Refining an antibody Fv against a DUF1566 domain-containing protein

Our starting design is an antibody Fv that sits mainly against the loops and strands of a DUF1566 domain-containing protein from Gammaproteobacteria. Every structure and binding outcome here is computed, not measured in a laboratory.

The target: MFTNSPSKIALHSLGGSVNNGFTQEIGTSGPAGDFFWFTRENASRLCATYGNESLAGRTNWRLATKNELKLELFNTYGNMFNARGWPVRLSYWSSTSRGPGFLNASLKNGNEGASMGEEELYASCVSVP

The starting design: VH: QVQLLESGAELARPGASVKLSCKASGYTFPNDRAQWVRQRPGQGLEWIGAIRLDSGLTRYSQKFKGKATLTADTSSSTASMQLSSLASEDSAVYYCARWTYNGEYWGQGTSVTVSS VL: DIQMTQSPSSLSASLGGKVTITCKANQDVKKEVAWYQHKPGKGPRLLIYYANVLDSGISSRFSGSGSGRDYSFSISNLEPEDAATYYCLQYKKGRMTFGGGTKLEIK

The predicted pose of the binder on its target:
């Protein structure tokens, strides 16, 4: 089970989590609304918060790996805004390290990259039974 | 094979500016991050900064803010660094690197000499 | 910016031997430390990241360890091509800092 990057409304309803800011989606790369972006560290903290709050009855939430984002989401469904209404204006953090930084993936077009931990990206948490 | 094509050696006077370039070949150029590092004679490596090639977003070492300006041109697969207000302490070898999801690739260095 | 104090500044060792290089940060860098090899006329080469993870294609003769502020890097079974200058790099918070470097000579 995967989460998208939380909207301002959705994260507020969970009692909040550490985040770094938000970007506005306007209906072209995501549903209209404000969606939080994170540093890499705070993306991991979001997933820990979901586990501590037992989101969807699950306690084992973690940040998705690059292969989970690329293979299980993008290669399976394509553009995740079109497929599931996810915000995709920004790339998504992964837990996958590569050199002095972390890998990321676009859920808009499947492009992969590497980012320093303080860059502004979305987060996807995953829970595997 | 990935190669970084760096601009040639520069000779400049104090107070001038130079622009160094770093063009990637052997792969496509969208989600890379270009980095710049220098080595002054007899000194160690110094990190200057990085730029995301898709967005133009930059991050600089505090020491090089105002000294270095990083830009990128996606259409030519080129990252560039302008060094301004050159002084003798800016004489160094400057390396570019591309940090990609497949690995990290380095140029062989571009010499900048600042003399009156 | 975070300071990295690397020691020793130079080192001489015999073929087949082992050397250890240390770096100390002035604050906790949470294992976001890399080790680079640099030879004259070539660009730097990444060996190790996240304190102890070998980069792809790097010999297991290279190793790293450490946490908090204190980090170590070792080369075992020294070979002639290991003659180089070695640098630690902290990359916490996206503003990187190299250590002062260690020049390794092989006798």
């Amino acid at each position: 089970m995967f989460t998208n990057s939380p909207s301002k409304i959705a994260l507020h309803s969970l009692g909040g989590s550490v985040n770094n800011g938000f970007t506005q989606e306007i209906g072209t790369s995501g549903p209209a609304g404000d969606f939080f972006w994170f540093t890499r560290e705070n993306a991991s903290r979001l997933c820990a918060t979901y586990g501590n709050e037992s989101l969807a009855g699950r306690t084992n939430w973690r940040l998705a790996t690059k292969n989970e984002l690329k293979l299980e989401l993008f290669n399976t469904y394509g553009n995740m805004f079109n497929a599931r209404g996810w915000p995709v204006r920004l790339s998504y953090w992964s837990s996958t390290s590569r050199g002095p930084g972390f890998l990321n993936a676009s859920l808009k077009n499947g492009n992969e990259g590497a980012s320093m931990g303080e860059e502004e990206l979305y987060a996807s948490c995953v829970s595997v039974p | 094979q990935v190669q970084l094509l760096e601009s040639g050696a520069e000779l400049a006077r104090p107070g001038a500016s130079v622009k160094l370039s770093c063009k990637a070949s052997g792969y496509t150029f969208p989600n890379d991050r270009a980095q710049w590092v220098r080595q002054r004679p007899g000194q160690g490596l110094e990190w200057i900064g990085a730029i995301r090639l898709d967005s133009g977003l930059t991050r600089y070492s505090q020491k090089f803010k105002g000294k270095a300006t990083l830009t990128a041109d996606t259409s030519s697969s080129t990252a560039s660094m302008q060094l301004s207000s050159l002084a003798s302490e800016d004489s160094a070898v400057y390396y570019c690197a591309r940090w990609t999801y497949n690995g990290e690739y380095w140029g062989q260095g571009t010499s900048v000499t600042v003399s009156s | 910016d975070i300071q990295m104090t690397q020691s020793p500044s130079s080192l001489s060792a015999s073929l087949g031997g082992k050397v250890t290089i240390t770096c100390k940060a002035n604050q906790d860098v949470k294992k976001e430390v890399a080790w680079y090899q640099h030879k004259p006329g070539k660009g730097p080469r990444l060996l190790i990241y996240y304190a102890n993870v070998l980069d792809s294609g790097i010999s297991s003769r290279f190793s790293g360890s450490g946490s908090g502020r204190d980090y170590s890097f070792s080369i075992s079974n020294l070979e002639p091509e290991d003659a180089a200058t070695y640098y630690c790099l902290q990359y916490k918070k996206g503003r990187m800092t190299f250590g002062g470097g260690t020049k390794l000579e092989i006798k």

Numbering runs sequentially along each chain. Binder residues are marked VH or VL, and unmarked residues belong to the target.

At the centre, VH Trp99 lies against Pro100, Gly101, Ala114 and Met116 and hydrogen-bonds to the Arg98 backbone. VL Tyr91 and VL Met96 also meet Pro100, VL Tyr49 covers Ser97 through Gly99, and VH Tyr101 rests on Glu112 and Gly113. Salt bridges join VH Arg33 and VH Arg52 to Glu119, VH Arg59 to Glu118, and VL Lys30 to Glu41.

1. What's the binding verdict on VL Lys92Tyr? Favorable: predicted binding is stronger, and this becomes the best design so far. The lysine in CDR-L3 has no lasting partner, whereas tyrosine lies against Glu41, on a target helix, and hydrogen-bonds to it. VH Arg59 also gains packing against Glu118, and VL Glu32 against Phe102. The benefit plausibly comes from putting an idle position to work.

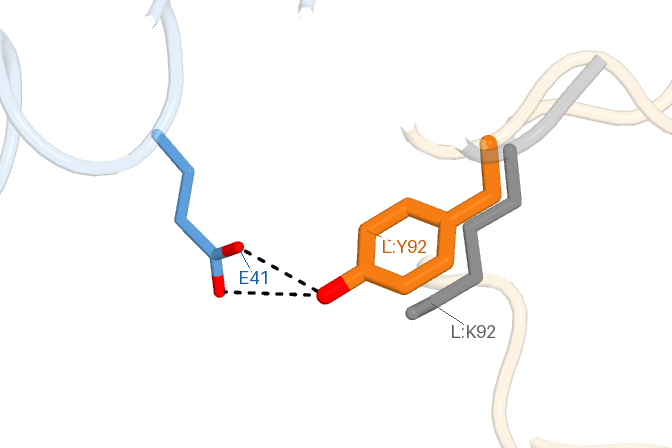
VL Lys92Tyr is shown with the old side chain in gray, the new one in orange and target Glu41 in blue. The close-ups each come from a single predicted structure, whose polar contacts are dashed; the description keeps to bonds found in a majority of the models.

2. Is the VL Tyr91His version a better binder than the best design so far? No, it is predicted to be far poorer, so tyrosine stays. This CDR-L3 ring rests on Pro100, and aromatic faces generally pair well with proline. The smaller, more polar histidine may serve less well, although the variant yields no reliable pose to inspect.

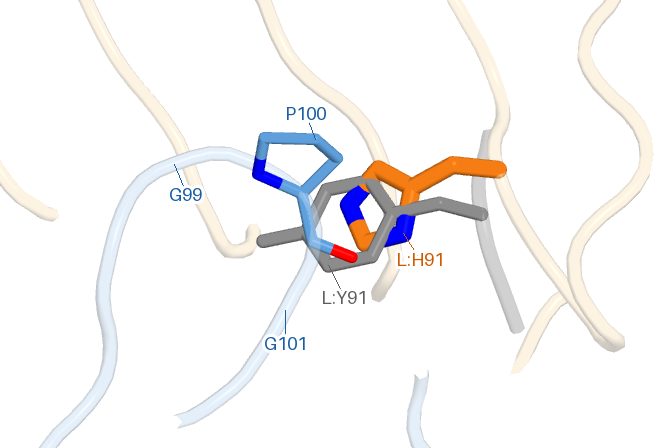
VL Tyr91His is shown with target Gly99, Pro100 and Gly101.

3. Would you keep the VL Glu32Trp variant or drop it? Drop it; predicted binding suffers badly. The CDR-L1 glutamate touches Phe102, but with tryptophan the binder cannot be placed with confidence. Perhaps the bulky ring does not fit, even beside an aromatic neighbour.

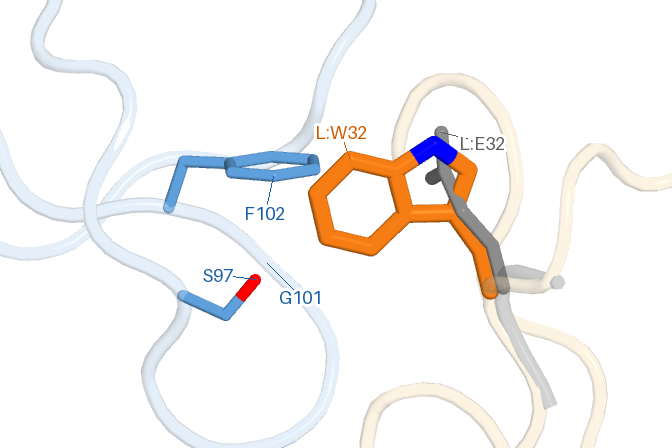
VL Glu32Trp, laid onto the earlier design's pose, is shown with target Ser97, Gly101 and Phe102.

4. Is VL Tyr49Gln a gain or a loss for binding, in your view? A predicted gain, and we carry it forward. The framework tyrosine spans Ser97, Arg98 and Gly99. Glutamine still touches Ser97 and adds a hydrogen bond to the Gly99 backbone. That bond may outweigh the lost packing, which also includes VH Arg33 against Ser115 and VL Lys93 against Glu118.

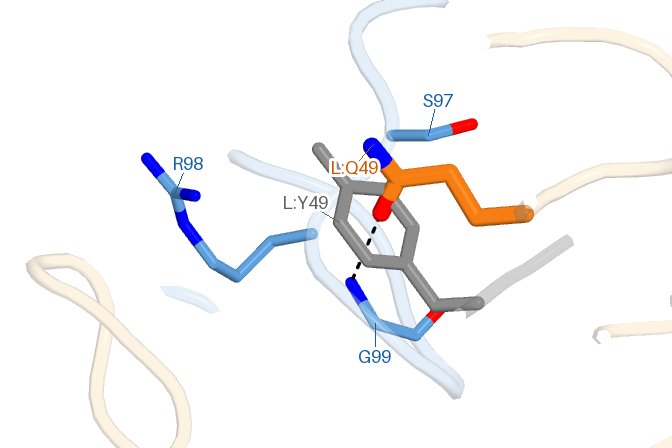
VL Tyr49Gln is shown with target Ser97, Arg98 and Gly99.

5. What's the verdict on VL Gly94Pro? Unfavorable: computed binding is much weaker, and glycine stays. This CDR-L3 glycine only grazes Glu118, yet proline leaves no dependable pose. So faint a contact hardly explains the result; the loop may need a backbone shape that proline forbids.

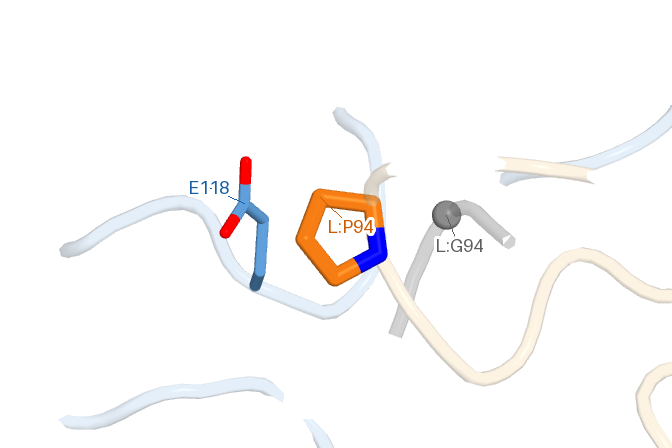
VL Gly94Pro is shown with target Glu118.

6. Does VH Tyr101Pro make a better binder? Yes, it is predicted to, and it becomes the best design so far. Proline preserves this CDR-H3 position's packing against Glu112 and Gly113 but gives up its backbone hydrogen bond to Arg98. The contacts do not explain the gain, though a stiffer loop might.

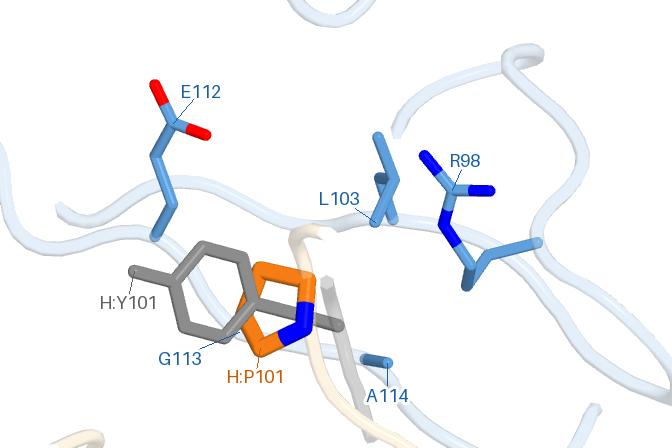
VH Tyr101Pro is shown with target Arg98, Leu103, Glu112, Gly113 and Ala114.

7. Would you keep or drop VH Arg33Tyr + VH Gly103Arg + VL Leu89Asn + VL Tyr91Ser? Drop it; modelled binding suffers greatly, and no trustworthy pose emerges. Beforehand, VH Arg33 in CDR-H1 pairs with Glu119 and hydrogen-bonds to Ser115 and the Ala114 backbone, while VL Tyr91 covers Pro100 and Gly101. VH Gly103 in CDR-H3 merely brushes Arg98, as VL Leu89 in CDR-L3 does Pro100. Losing the arginine and tyrosine looks costly, but this round cannot single out any replacement.

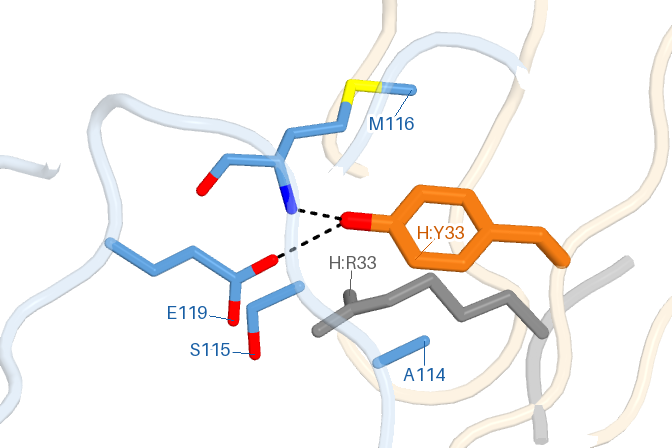
VH Arg33Tyr is shown with target Ala114, Ser115, Met116 and Glu119.

8. Would you call VL Lys30Gly a gain or a loss? Seemingly neither; the prediction is a wash, and lysine stays. Glycine gives up this CDR-L1 position's salt bridge to Glu41 and makes no steady contact in return. The bridge apparently adds little, as often happens when water competes for both charges.

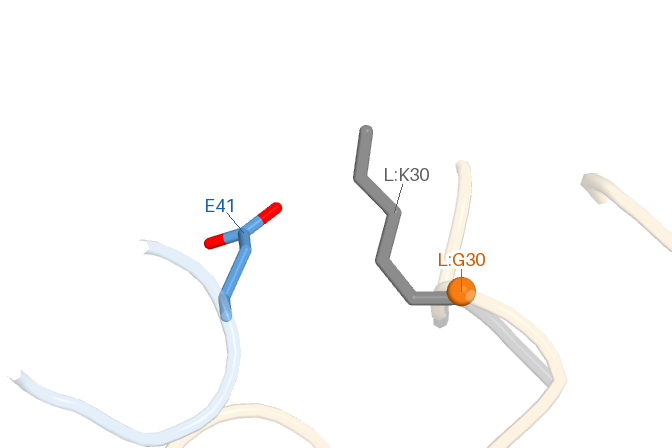
VL Lys30Gly is shown with target Glu41.

9. What's the binding verdict on VH Trp99Tyr + VH Pro101Tyr + VL Gln49Tyr + VL Lys93Asn? Favorable: predicted binding is stronger, and all four go forward, undoing rounds 4 and 6. In CDR-H3, VH Tyr99 retains the hydrogen bond to the Arg98 backbone and adds bonds to the backbones of Gly101 and Phe102. VH Tyr101 recovers its bond to Arg98, touches Leu103 and hydrogen-bonds to Glu112. VL Tyr49 trades glutamine's bond for broader packing, while VL Asn93 in CDR-L3, like the lysine, only skims the target. Elsewhere, VH Arg33, VH Gln35 and VH Ala50 close around Met116, although VL Asp55 loses its salt bridge to Arg98 and VL Tyr92 its hydrogen bond to Glu41. The new backbone bonds are an appealing explanation, but this round credits only the combination.

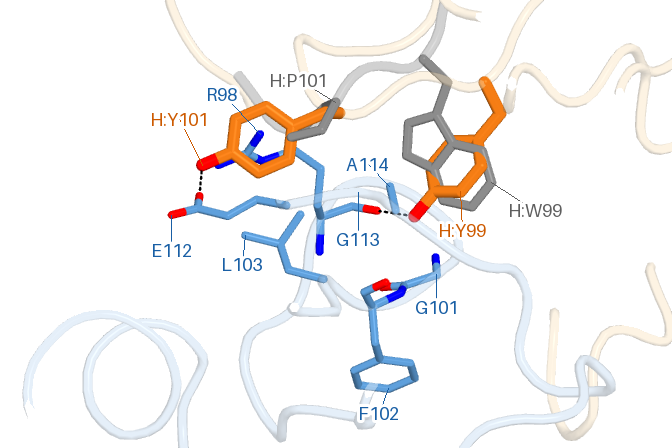
VH Trp99Tyr + VH Pro101Tyr are shown with target Arg98, Gly101 through Leu103, and Glu112 through Ala114.

10. Is the VH Thr100Asn version better than the best design so far? No, they are predicted to be on par, so threonine stays. Either side chain at this CDR-H3 position makes only glancing contact with Arg98 and Ala114, which probably explains the indifference.

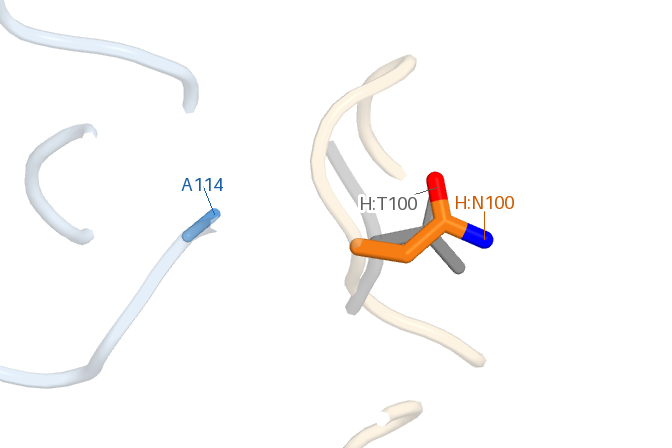
VH Thr100Asn is shown with target Ala114.

11. Should we keep VL Tyr91Arg or drop it? Drop it; expected binding falls sharply. Arginine leaves Pro100 for Met116, and the binder shifts. New contacts appear, including VH Phe29 against Glu112, but VH Gln35 and VH Ala50 come away from Met116, and VH Arg59 loses its packing against Glu118. Together with round 2, this suggests that tyrosine against Pro100 helps seat the whole binder.

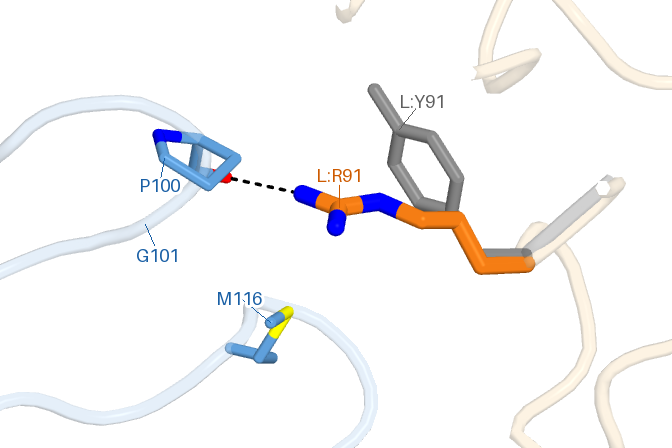
VL Tyr91Arg is shown with target Pro100, Gly101 and Met116, with the old binder laid onto the new pose.

12. Is VL Tyr92Arg a gain or a loss? A loss, by prediction, so tyrosine stays. Arginine exchanges the ring's packing against Glu41 for a salt bridge, and VL Glu32 no longer sits close to that like charge. Both changes sound helpful, so charge does not explain the outcome. Since tyrosine also beats lysine here, the site seems to prefer a ring to a flexible, positive side chain.

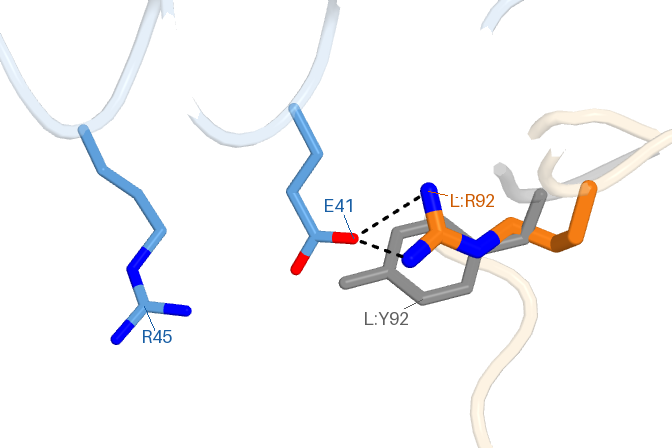
VL Tyr92Arg is shown with target Glu41 and Arg45.

13. What's the verdict on VH Pro30Thr + VH Arg33Ile + VH Tyr101Glu + VL Asn93Lys? Unfavorable: computed binding is far weaker, and none goes forward. The pose moves, and VH Thr30 in CDR-H1 hydrogen-bonds to Asn111, where proline had no steady partner. VH Ile33 touches Glu119 but lacks arginine's salt bridge and its contacts with Ser115 and Met116. VH Glu101 retains Arg98 and Gly113 but loses Leu103 and Glu112, whose negative charge may repel it. VL Lys93 just grazes Glu118, while VH Gln35 and VH Ala50 leave Met116. The blame cannot be assigned to one replacement.

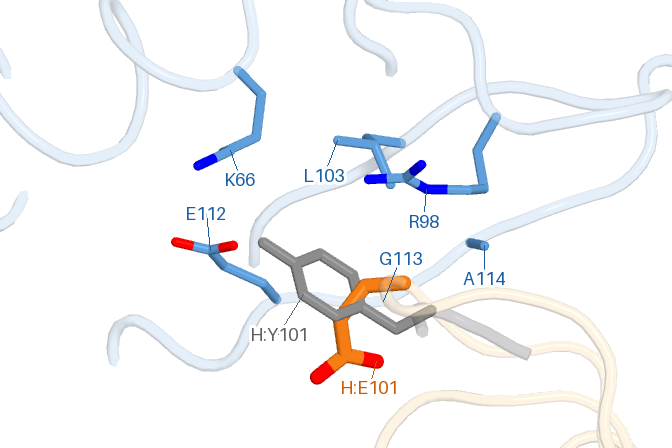
VH Tyr101Glu is shown with target Lys66, Arg98, Leu103 and Glu112 through Ala114.

14. Does VH Tyr99Trp give a better binder? No, the prediction is a far poorer one, and tyrosine stays. Tryptophan preserves most of the packing but loses the Gly99 contact and the hydrogen bonds to the backbones of Arg98, Gly101 and Phe102. VH Glu104 also leaves Pro100, though VL Tyr92 regains its bond to Glu41. This isolates one replacement from round 9: tyrosine matters in this setting, probably because its slimmer ring and hydroxyl let it bond to the target loop.

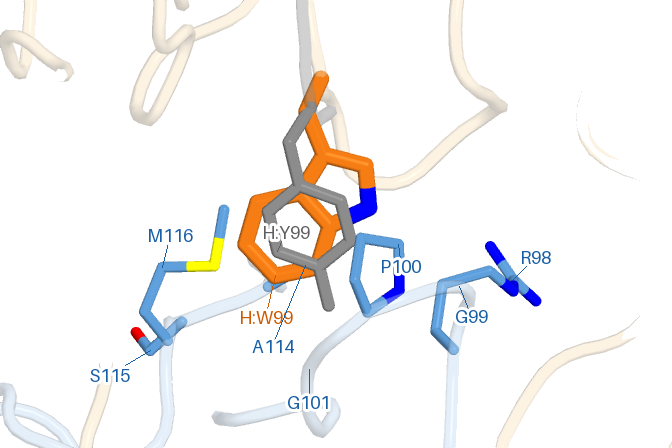
VH Tyr99Trp is shown with target Arg98 through Gly101 and Ala114 through Met116.

The best design overall comes from round 9. It differs from the start by VH Trp99Tyr + VL Lys92Tyr + VL Lys93Asn and is predicted to bind far better, with a confidently modelled interface.

The final design: VH: QVQLLESGAELARPGASVKLSCKASGYTFPNDRAQWVRQRPGQGLEWIGAIRLDSGLTRYSQKFKGKATLTADTSSSTASMQLSSLASEDSAVYYCARYTYNGEYWGQGTSVTVSS VL: DIQMTQSPSSLSASLGGKVTITCKANQDVKKEVAWYQHKPGKGPRLLIYYANVLDSGISSRFSGSGSGRDYSFSISNLEPEDAATYYCLQYYNGRMTFGGGTKLEIK

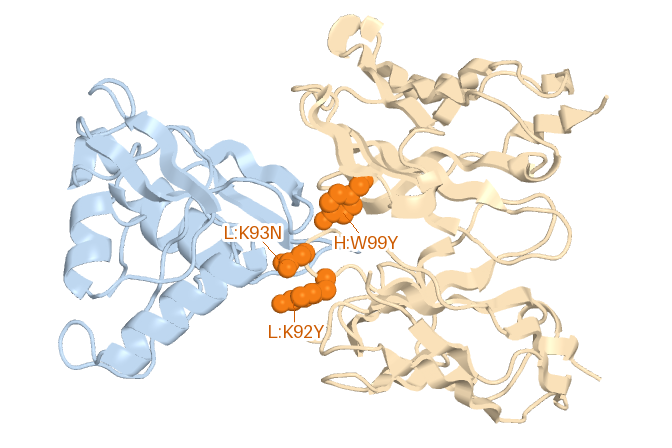
The final complex is shown with the target in pale blue, the binder in pale orange and the side chains that differ from the start as orange spheres.

So what does this target want? The predictions favor tyrosines around its Arg98 to Phe102 stretch: VH Tyr99 to pack and bond to the backbone, and VL Tyr91 to cover Pro100. They also favor tyrosine over a positive side chain at VL position 92, beside Glu41. The best design surrounds Met116 and meets Glu118 and Glu119 with VH Arg33, VH Arg52 and VH Arg59, although no round tests these arginines alone.

There appears to be more freedom at VL positions 30 and 49 and VH position 100, and either tyrosine or proline can serve at VH position 101. The predictions argue against tryptophan at VL position 32, proline at VL position 94, and giving up a well-seated tyrosine, even for a larger ring or a new salt bridge.